The target was an S26 family signal peptidase from the Terrabacteria group.

Target sequence: MTDRIENVLASEGLFVNTTAGVSMWPMLRDRRDVIVIRPLRDGERLKIGDVPLYRDGDRYVLHRVVGVHDGWYAIRGDNCLPTERVPNDRILGVLCEFHRGARRVNVESRGYRMYWRFWLAVWPVRKLWKLVHGGLLGLRP

Starting nanobody, numbered sequentially along its chain: QVQLQESGGGLVQAGGSLRLSCAASGSVKNPIFVTWYRQAPGKQREWVATMLSSGILYYASSVEGRFTLSRDNAKNTVYLQMNSLKPEDTAVYYCNLNTEDGEYWGQGTQVTVSS

Backbone model:
């Protein structure tokens, strides 16, 4: 029996748990690293680089904003090819810190900002690499 | 196999204090965090506080400033010190251990705060 994450955020102000999957690799490892999600502040707009939690059907998704538009965001996992269009009203909260092993990372930190700026800047190369080697190998690395 | 045992619950007057314990028996491998939850009759389970294996602490807004997590690694025990208790804190308190290999729950301990 579990409460929905949006209810936890509304009542308690934070949601703390591990993640599943590899969509935010290399930043987050499957079932090892801990995320800390906060609710959005009144009137808050997400920025490129922010990592919102949003709902996709019955699933919760934690991916990165790669574009800001009127009424919606372009969002993509750090280890994913597809970019999704996510309306503002599907955003439940935003990552405020995470723990990669014992290392605590606040999303306002300079080192973290350099990481995601670099990761997004090299997206065209990463996309080409995934298309070429994904098609050539057809297998897990 | 890990088993968790909560203790320290009871009846206390509003404004009082209790300390809950969550003791782990067995070999705990690769712990990630310990979480306290509570559940009042007829209500959904509610998050209270989390301690990461690193020792970093997070508290629900309803208890921050009044409850304090601590641990004794030699005894494999996590403590929840509950001060300034209110009737709204009345619930069964459960501890939950999350590890790389799975999660474990205790049986719960009853806390009752009278006005």
């Amino acid at each position: 029996m579990t409460d929905r994450i949006e209810n936890v955020l509304a009542s308690e102000g934070l949601f703390v748990n591990t993640t599943a999957g590899v969509s935010m690799w290399p930043m987050l490892r499957d079932r090892r690293d801990v995320i800390v999600i906060r609710p959005l502040r009144d009137g808050e707009r997400l920025k490129i680089g922010d990592v919102p939690l949003y709902r996709d059907g019955d699933r919760y998704v934690l991916h990165r904003v790669v574009g800001v538009h009127d009424g919606w965001y372009a969002i993509r996992g750090d280890n994913c090819l597809p970019t999704e269009r996510v309306p503002n009203d599907r955003i439940l909260g935003v990552l405020c810190e995470f723990h990669r092993g014992a290392r605590r990372v606040n999303v306002e930190s300079r080192g973290y900002r350099m990481y995601w700026r670099f990761w997004l800047a090299v997206w065209p190369v990463r996309k080409l690499w995934k298309l070429v080697h994904g098609g050539l190998l057809g297998l897990r690395p | 196999q890990v088993q968790l045992q909560e203790s320290g619950g009871g009846l206390v007057q509003a404004g009082g204090s209790l300390r809950l314990s969550c003791a782990a028996s067995g070999s705990v491998k690769n712990p990630i965090f310990v979480t306290w939850y509570r559940q009042a009759p007829g209500k959904q389970r509610e998050w209270v506080a989390t301690m990461l294996s690193s020792g970093i602490l997070y508290y629900a807004s309803s208890v921050e400033g009044r409850f304090t997590l601590s641990r004794d690694n030699a005894k494999n025990t996590v403590y929840l010190q509950m001060n300034s208790l209110k009737p709204e804190d009345t619930a069964v308190y459960y501890c939950n251990l999350n590890t790389e290999d799975g999660e474990y729950w205790g049986q719960g301990t009853q806390v009752t705060v009278s006005s």

All structures and binding effects described here were predicted by computation, not measured.

The first step combined I32Y, I56D and E100A. The binder's Ile32 (CDR1) had rested on the target's Thr18, Ile56 (CDR2) on His99 and Arg104, and Glu100 (CDR3) on Arg32. The trio was predicted to weaken binding severely. No reliable pose emerged, so the starting design remained the incumbent, the best so far. Added bulk at 32 or lost packing at 56 and 100 could have been responsible.

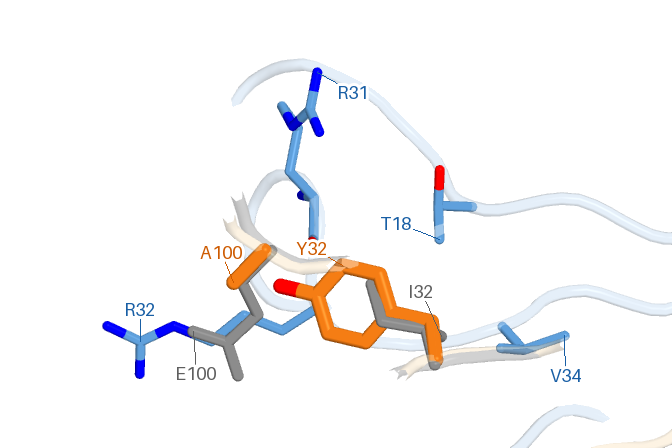
I32Y and E100A, overlaid on the incumbent's pose near target Thr18, Arg31 and Arg32, with old side chains gray, new ones orange and target residues blue. Dashes in these pictures mark polar contacts in a single prediction; a bond that most other predictions lack is treated as absent in the text.

Next came F33S, I56T and G102A. Phe33 (CDR1) had lain against the target's Asn17 and Val34, Ile56 against His99 and Arg104, while Gly102 (CDR3) grazed Arg31. These substitutions seemed to diminish predicted affinity and were dropped. Ser33 only brushed Thr18, Thr56 kept His99 but lost Arg104, and Ala102 made no lasting contact. Although the binder's Tyr58 gained Leu14, the smaller, polar side chains probably covered too little surface.

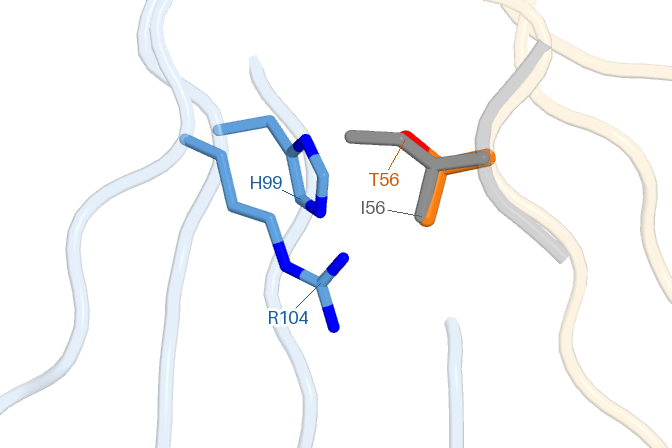
I56T beside target His99 and Arg104.

F33Q and D101E replaced the ring on the target's Asn17 and Val34 and a CDR3 aspartate that skimmed Arg31. The modelled variant was seemingly no different as a binder, so the incumbent stayed. Gln33 kept Asn17 and hydrogen-bonded to Thr18, while Glu101 had no stable partner. The binder's Asn98 gained packing on Thr18 and a hydrogen bond to Arg31, but Ser61 lost its backbone bond to Glu12. Gains and losses may have cancelled.

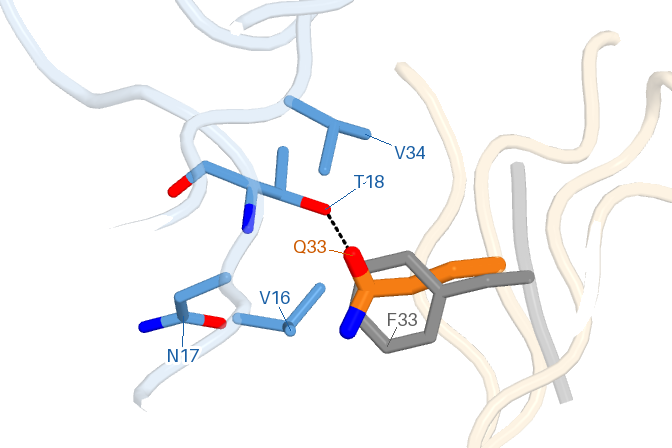
F33Q among target Val16, Asn17, Thr18 and Val34.

T50V, Y58A and E100R followed. In CDR2, Thr50 had grazed the target's Val16, and Tyr58 had covered Val16, Val36 and Glu97 while hydrogen-bonding to Glu97 and His99. Glu100 had met Arg32. The set greatly weakened predicted binding and was discarded. The complex could not be modelled with confidence, plausibly because alanine removed both ring and hydroxyl, while Arg100 brought positive charge toward another arginine.

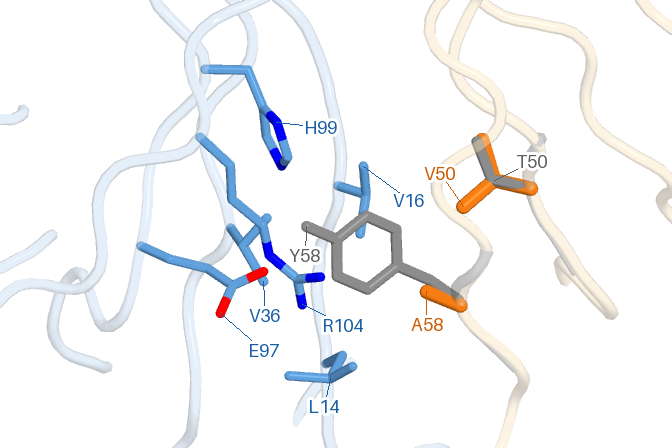
Y58A and T50V, overlaid on the incumbent's pose near target Val16, Val36, Glu97 and His99.

The next step made L52F, T99I and G102S. Leu52 (CDR2) had nestled against the target's Val34 and His99, the backbone of Thr99 (CDR3) had hydrogen-bonded to Arg31, and Gly102 had brushed that arginine. Computed affinity seemed to fall steeply, and the incumbent stood. No dependable pose was found. Phenylalanine may have crowded its site, though the CDR3 substitutions could also have disturbed their loop.

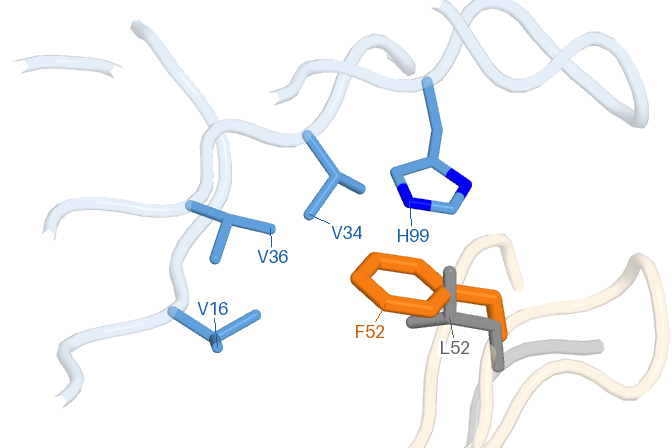
L52F near target Val16, Val34, Val36 and His99.

L52F was then paired with I32G, altering the binder's contacts with the target's Val34 and His99 and with Thr18. The modelled variant was seemingly a much weaker binder and was set aside. Its placement was again uncertain. The repeat cast suspicion on Phe52, but glycine also removed a packing side chain and may have loosened CDR1.

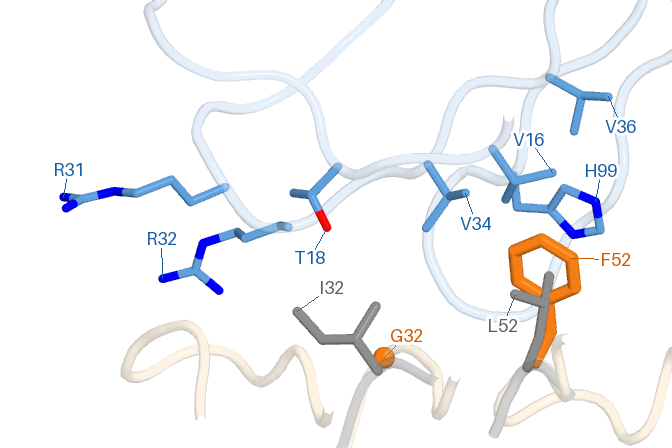
L52F and I32G with target Thr18, Arg32, Val34 and His99.

L52N and G102Q changed the leucine on the target's Val34 and His99 and the glycine near Arg31. The pair was predicted to weaken binding sharply, and neither was kept. No trustworthy complex formed. Asparagine's short amide may have been a poor cover for nonpolar Val34, although Gln102 could have contributed.

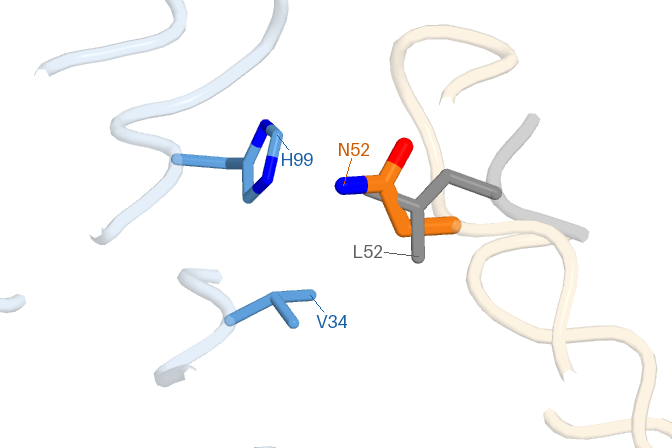
L52N, overlaid on the incumbent's pose beside target Val34 and His99.

I56F and Y58D altered the CDR2 isoleucine on the target's His99 and Arg104 and the tyrosine spanning Val16, Val36, Glu97 and His99. They seemed to diminish predicted affinity drastically and were rejected. The pose was unreliable. Aspartate would have put negative charge near Glu97 and uncovered the valines, while Phe56 may have been too bulky.

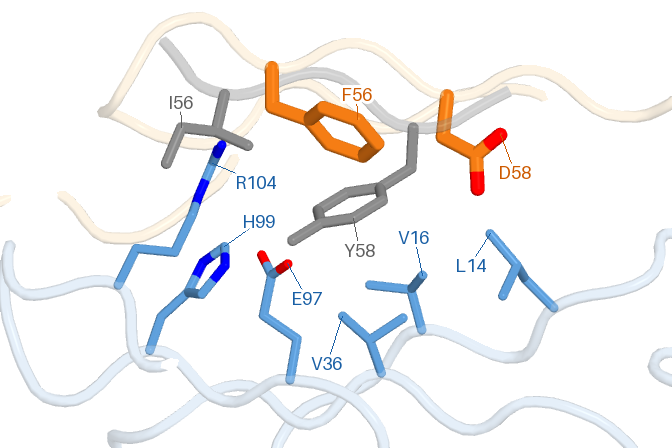
Y58D and I56F near target Val16, Val36, Glu97, His99 and Arg104.

Y58D was also tried with N98H, replacing that tyrosine and a CDR3 asparagine that lightly touched the target's Asn17 and Thr18. This variant modelled as a far weaker binder, leaving the incumbent in place. It too lacked a credible pose. Since Asn98 had made so little contact, the lost tyrosine was the likelier cause.

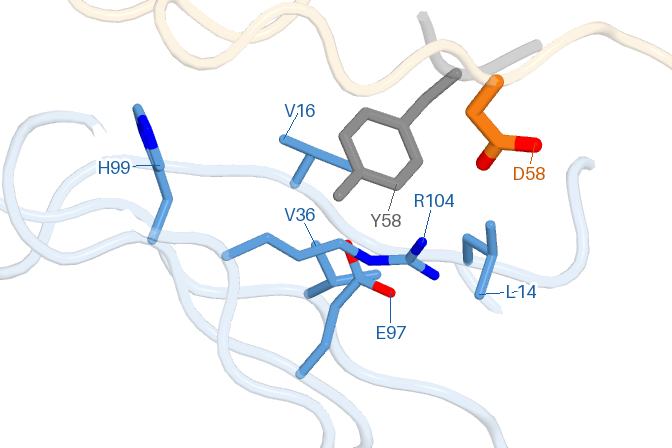
Y58D among target Leu14, Val16, Val36, Glu97 and His99.

I56V and N98T trimmed the side chain on the target's His99 and Arg104 and exchanged the one skimming Asn17 and Thr18. Together they improved predicted binding, and the variant became the incumbent. Val56 retained both partners, Thr98 had no persistent contact, and the binder's Phe33 now also reached Thr18. Valine preserved a branched, nonpolar shape, and the pair may have let CDR1 settle closer, but neither substitution was tested alone.

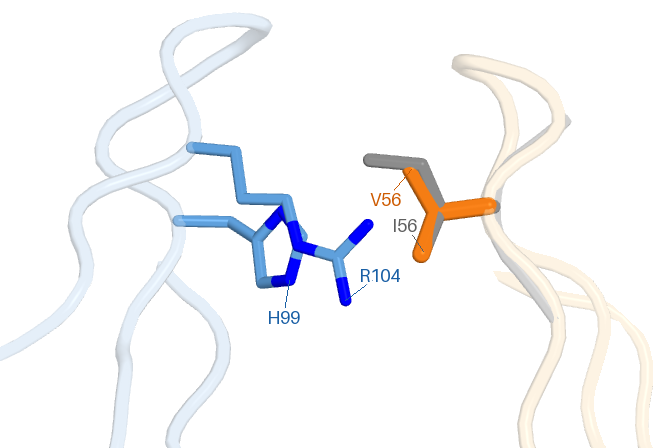
I56V against target His99 and Arg104.

F33M and E100W came next. In this incumbent, Phe33 contacted the target's Asn17, Thr18 and Val34, and Glu100 lay against Arg32 and formed a salt bridge with it. The substitutions seemed to enhance predicted affinity, and both were carried forward. Met33 held only Asn17, and Trp100 rested on Arg32 without the salt bridge. The contacts alone did not explain the gain, though an indole ring can interact favorably with arginine's flat, charged end.

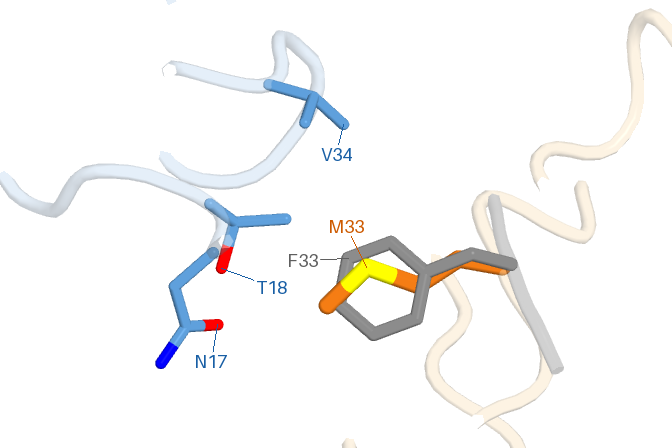
F33M beside target Asn17, Thr18 and Val34.

I32P and T50I replaced an isoleucine now touching the target's Thr18 and Arg32 and the threonine grazing Val16. The modelled variant was seemingly a much weaker binder and was abandoned. No convincing pose resulted. Proline may have distorted the CDR1 backbone, or the larger Ile50 may have crowded the interface.

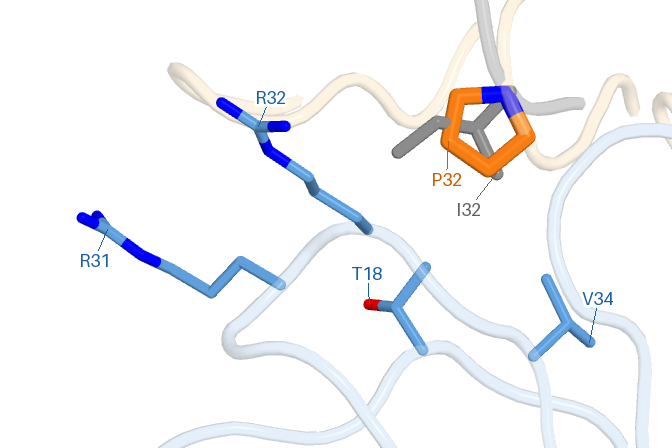
I32P near target Thr18, Arg31, Arg32 and Val34.

I32L and Y58F reshaped the side chain on the target's Thr18 and Arg32 and removed the hydroxyl from the tyrosine bonded to Glu97 and His99. They were predicted to weaken binding severely, so the incumbent stayed. The binder could not be placed reliably. Phenylalanine has no polar tip to make those hydrogen bonds, but Leu32 might equally have been at fault.

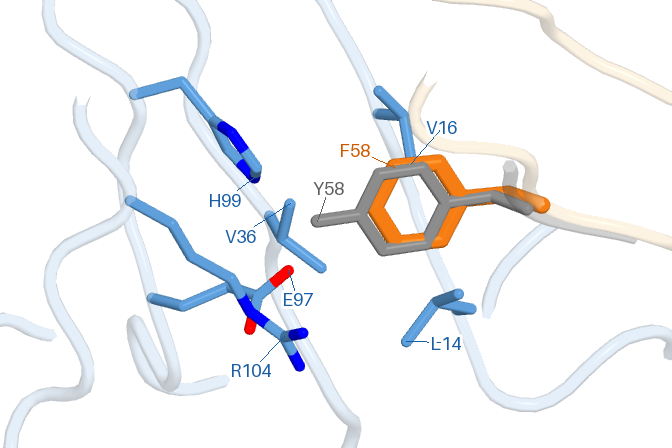
Y58F among target Val16, Val36, Glu97 and His99.

I32L was then combined with T98L, at a position that only brushed the target's Thr18, while Ile32 had contacted Thr18 and Arg32. Computed affinity seemed to drop sharply, and the pair was discarded. Again the pose was doubtful. Isoleucine branches closer to the backbone than leucine, and that shape may have mattered, although Leu98 also added bulk nearby.

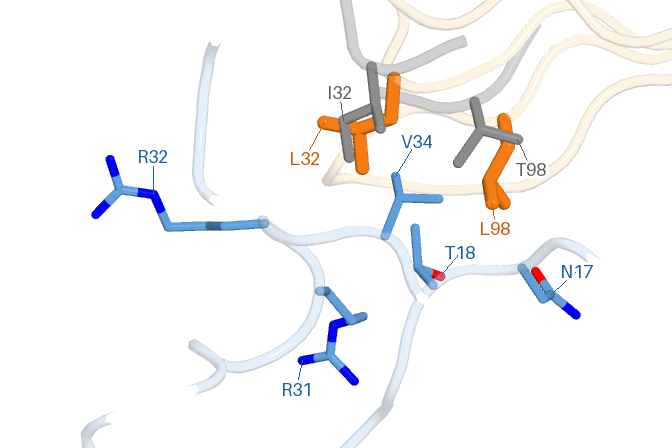
I32L and T98L with target Asn17, Thr18, Arg31 and Arg32.

V56L and Y58R changed the valine on the target's His99 and Arg104 and the tyrosine over Val16, Val36, Glu97 and His99. The modelled variant was seemingly far weaker as a binder and was not retained. No well-defined complex appeared. Arginine could in principle pair with Glu97, but probably could not replace a ring over the valines, and Leu56 may also have fitted poorly.

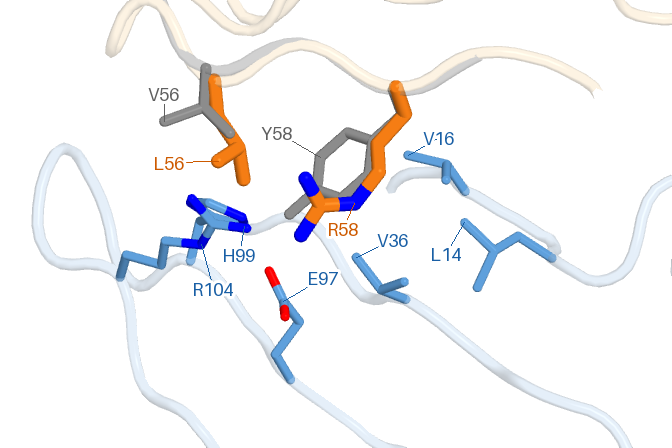
Y58R and V56L, overlaid on the incumbent's pose near target Val16, Val36, Glu97, His99 and Arg104.

Another step joined L52H, S54N and G102A. Leu52 had lain on the target's Val34 and His99, whereas Ser54 (CDR2) and Gly102 had no lasting contacts. The combination improved predicted binding and became the incumbent. His52 kept both partners. Asn54 hydrogen-bonded to His99 and to the backbone of the target's Ala102, also packing against that residue, while the binder's own Ala102 stayed uninvolved. Met33 gained Val34, and Thr50 settled onto Val16. The longer reach of Asn54 probably helped, and histidine may have offered a flat packing face with less bulk than phenylalanine.

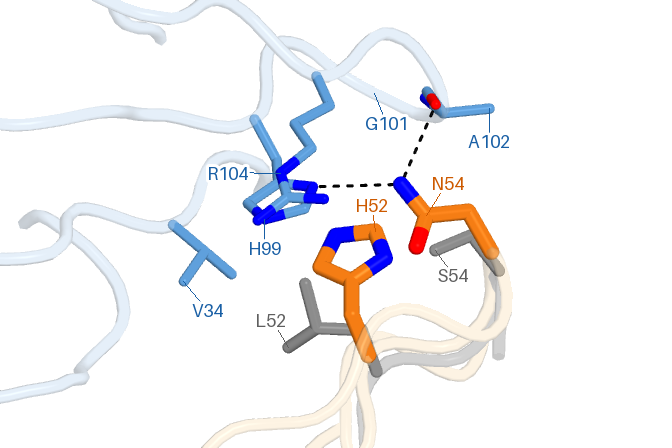
L52H and S54N near target Val34, His99, Gly101 and Ala102.

N54S, V56I and W100E restored earlier residues, replacing the asparagine bonded to the target's His99 and Ala102, the valine on His99 and Arg104, and the tryptophan on Arg32. They seemed to diminish predicted affinity greatly and were rejected. Ser54 only skimmed its neighbors, while Ile56 and Glu100 kept the same partners. His52 gained a hydrogen bond to His99 and Tyr58 packed against it, evidently without compensating. Losing the Asn54 bonds was the most visible explanation, though the other reversions may have shared the cost.

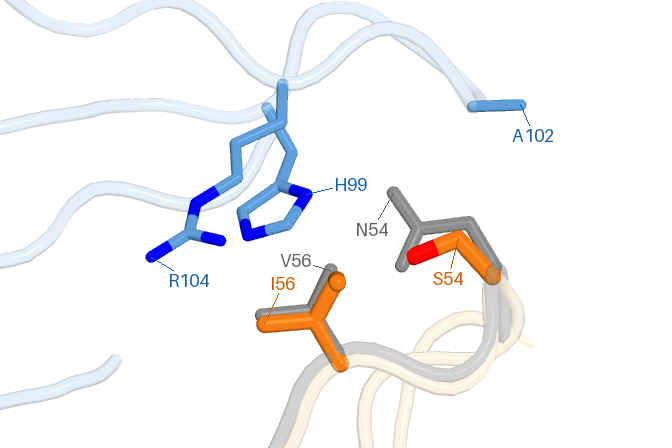
N54S and V56I beside target His99, Ala102 and Arg104.

The best design overall carried F33M, L52H, S54N, I56V, N98T, E100W and G102A. It was predicted to bind far better than the start, with a confidently modelled interface.

Final sequence: QVQLQESGGGLVQAGGSLRLSCAASGSVKNPIMVTWYRQAPGKQREWVATMHSNGVLYYASSVEGRFTLSRDNAKNTVYLQMNSLKPEDTAVYYCNLTTWDAEYWGQGTQVTVSS

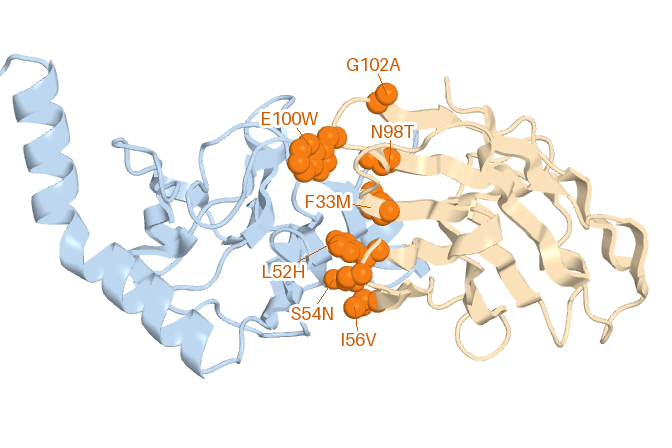
The whole final complex, with the target pale blue, the binder pale orange and side chains that differ from the start as orange spheres.

The predictions favored a binder whose CDR2 covered the target's Val16, Val34 and Val36 while hydrogen-bonding around His99. Tyrosine at 58 supplied both a ring and a polar tip. Histidine suited 52, asparagine at 54 reached the target's His99 and Ala102, and compact, nonpolar valine at 56 met His99 and Arg104. Elsewhere, the preferred side chains were isoleucine at 32 against Thr18 and Arg32, methionine at 33 against Asn17 and Val34, and tryptophan at 100 against Arg32. The untested framework also contributed, with Trp47 on the target's Glu12, Leu14 and Val16, and Ser61 and Ser62 hydrogen-bonding to Glu12.

The predictions argued against replacing Ile32 or Tyr58, even conservatively, since every variant that did so lost its reliable pose. They also discouraged phenylalanine or asparagine at 52, serine at 33, and polar or bulkier residues at 56. Because substitutions always came in groups, these preferences remained inferences from combinations.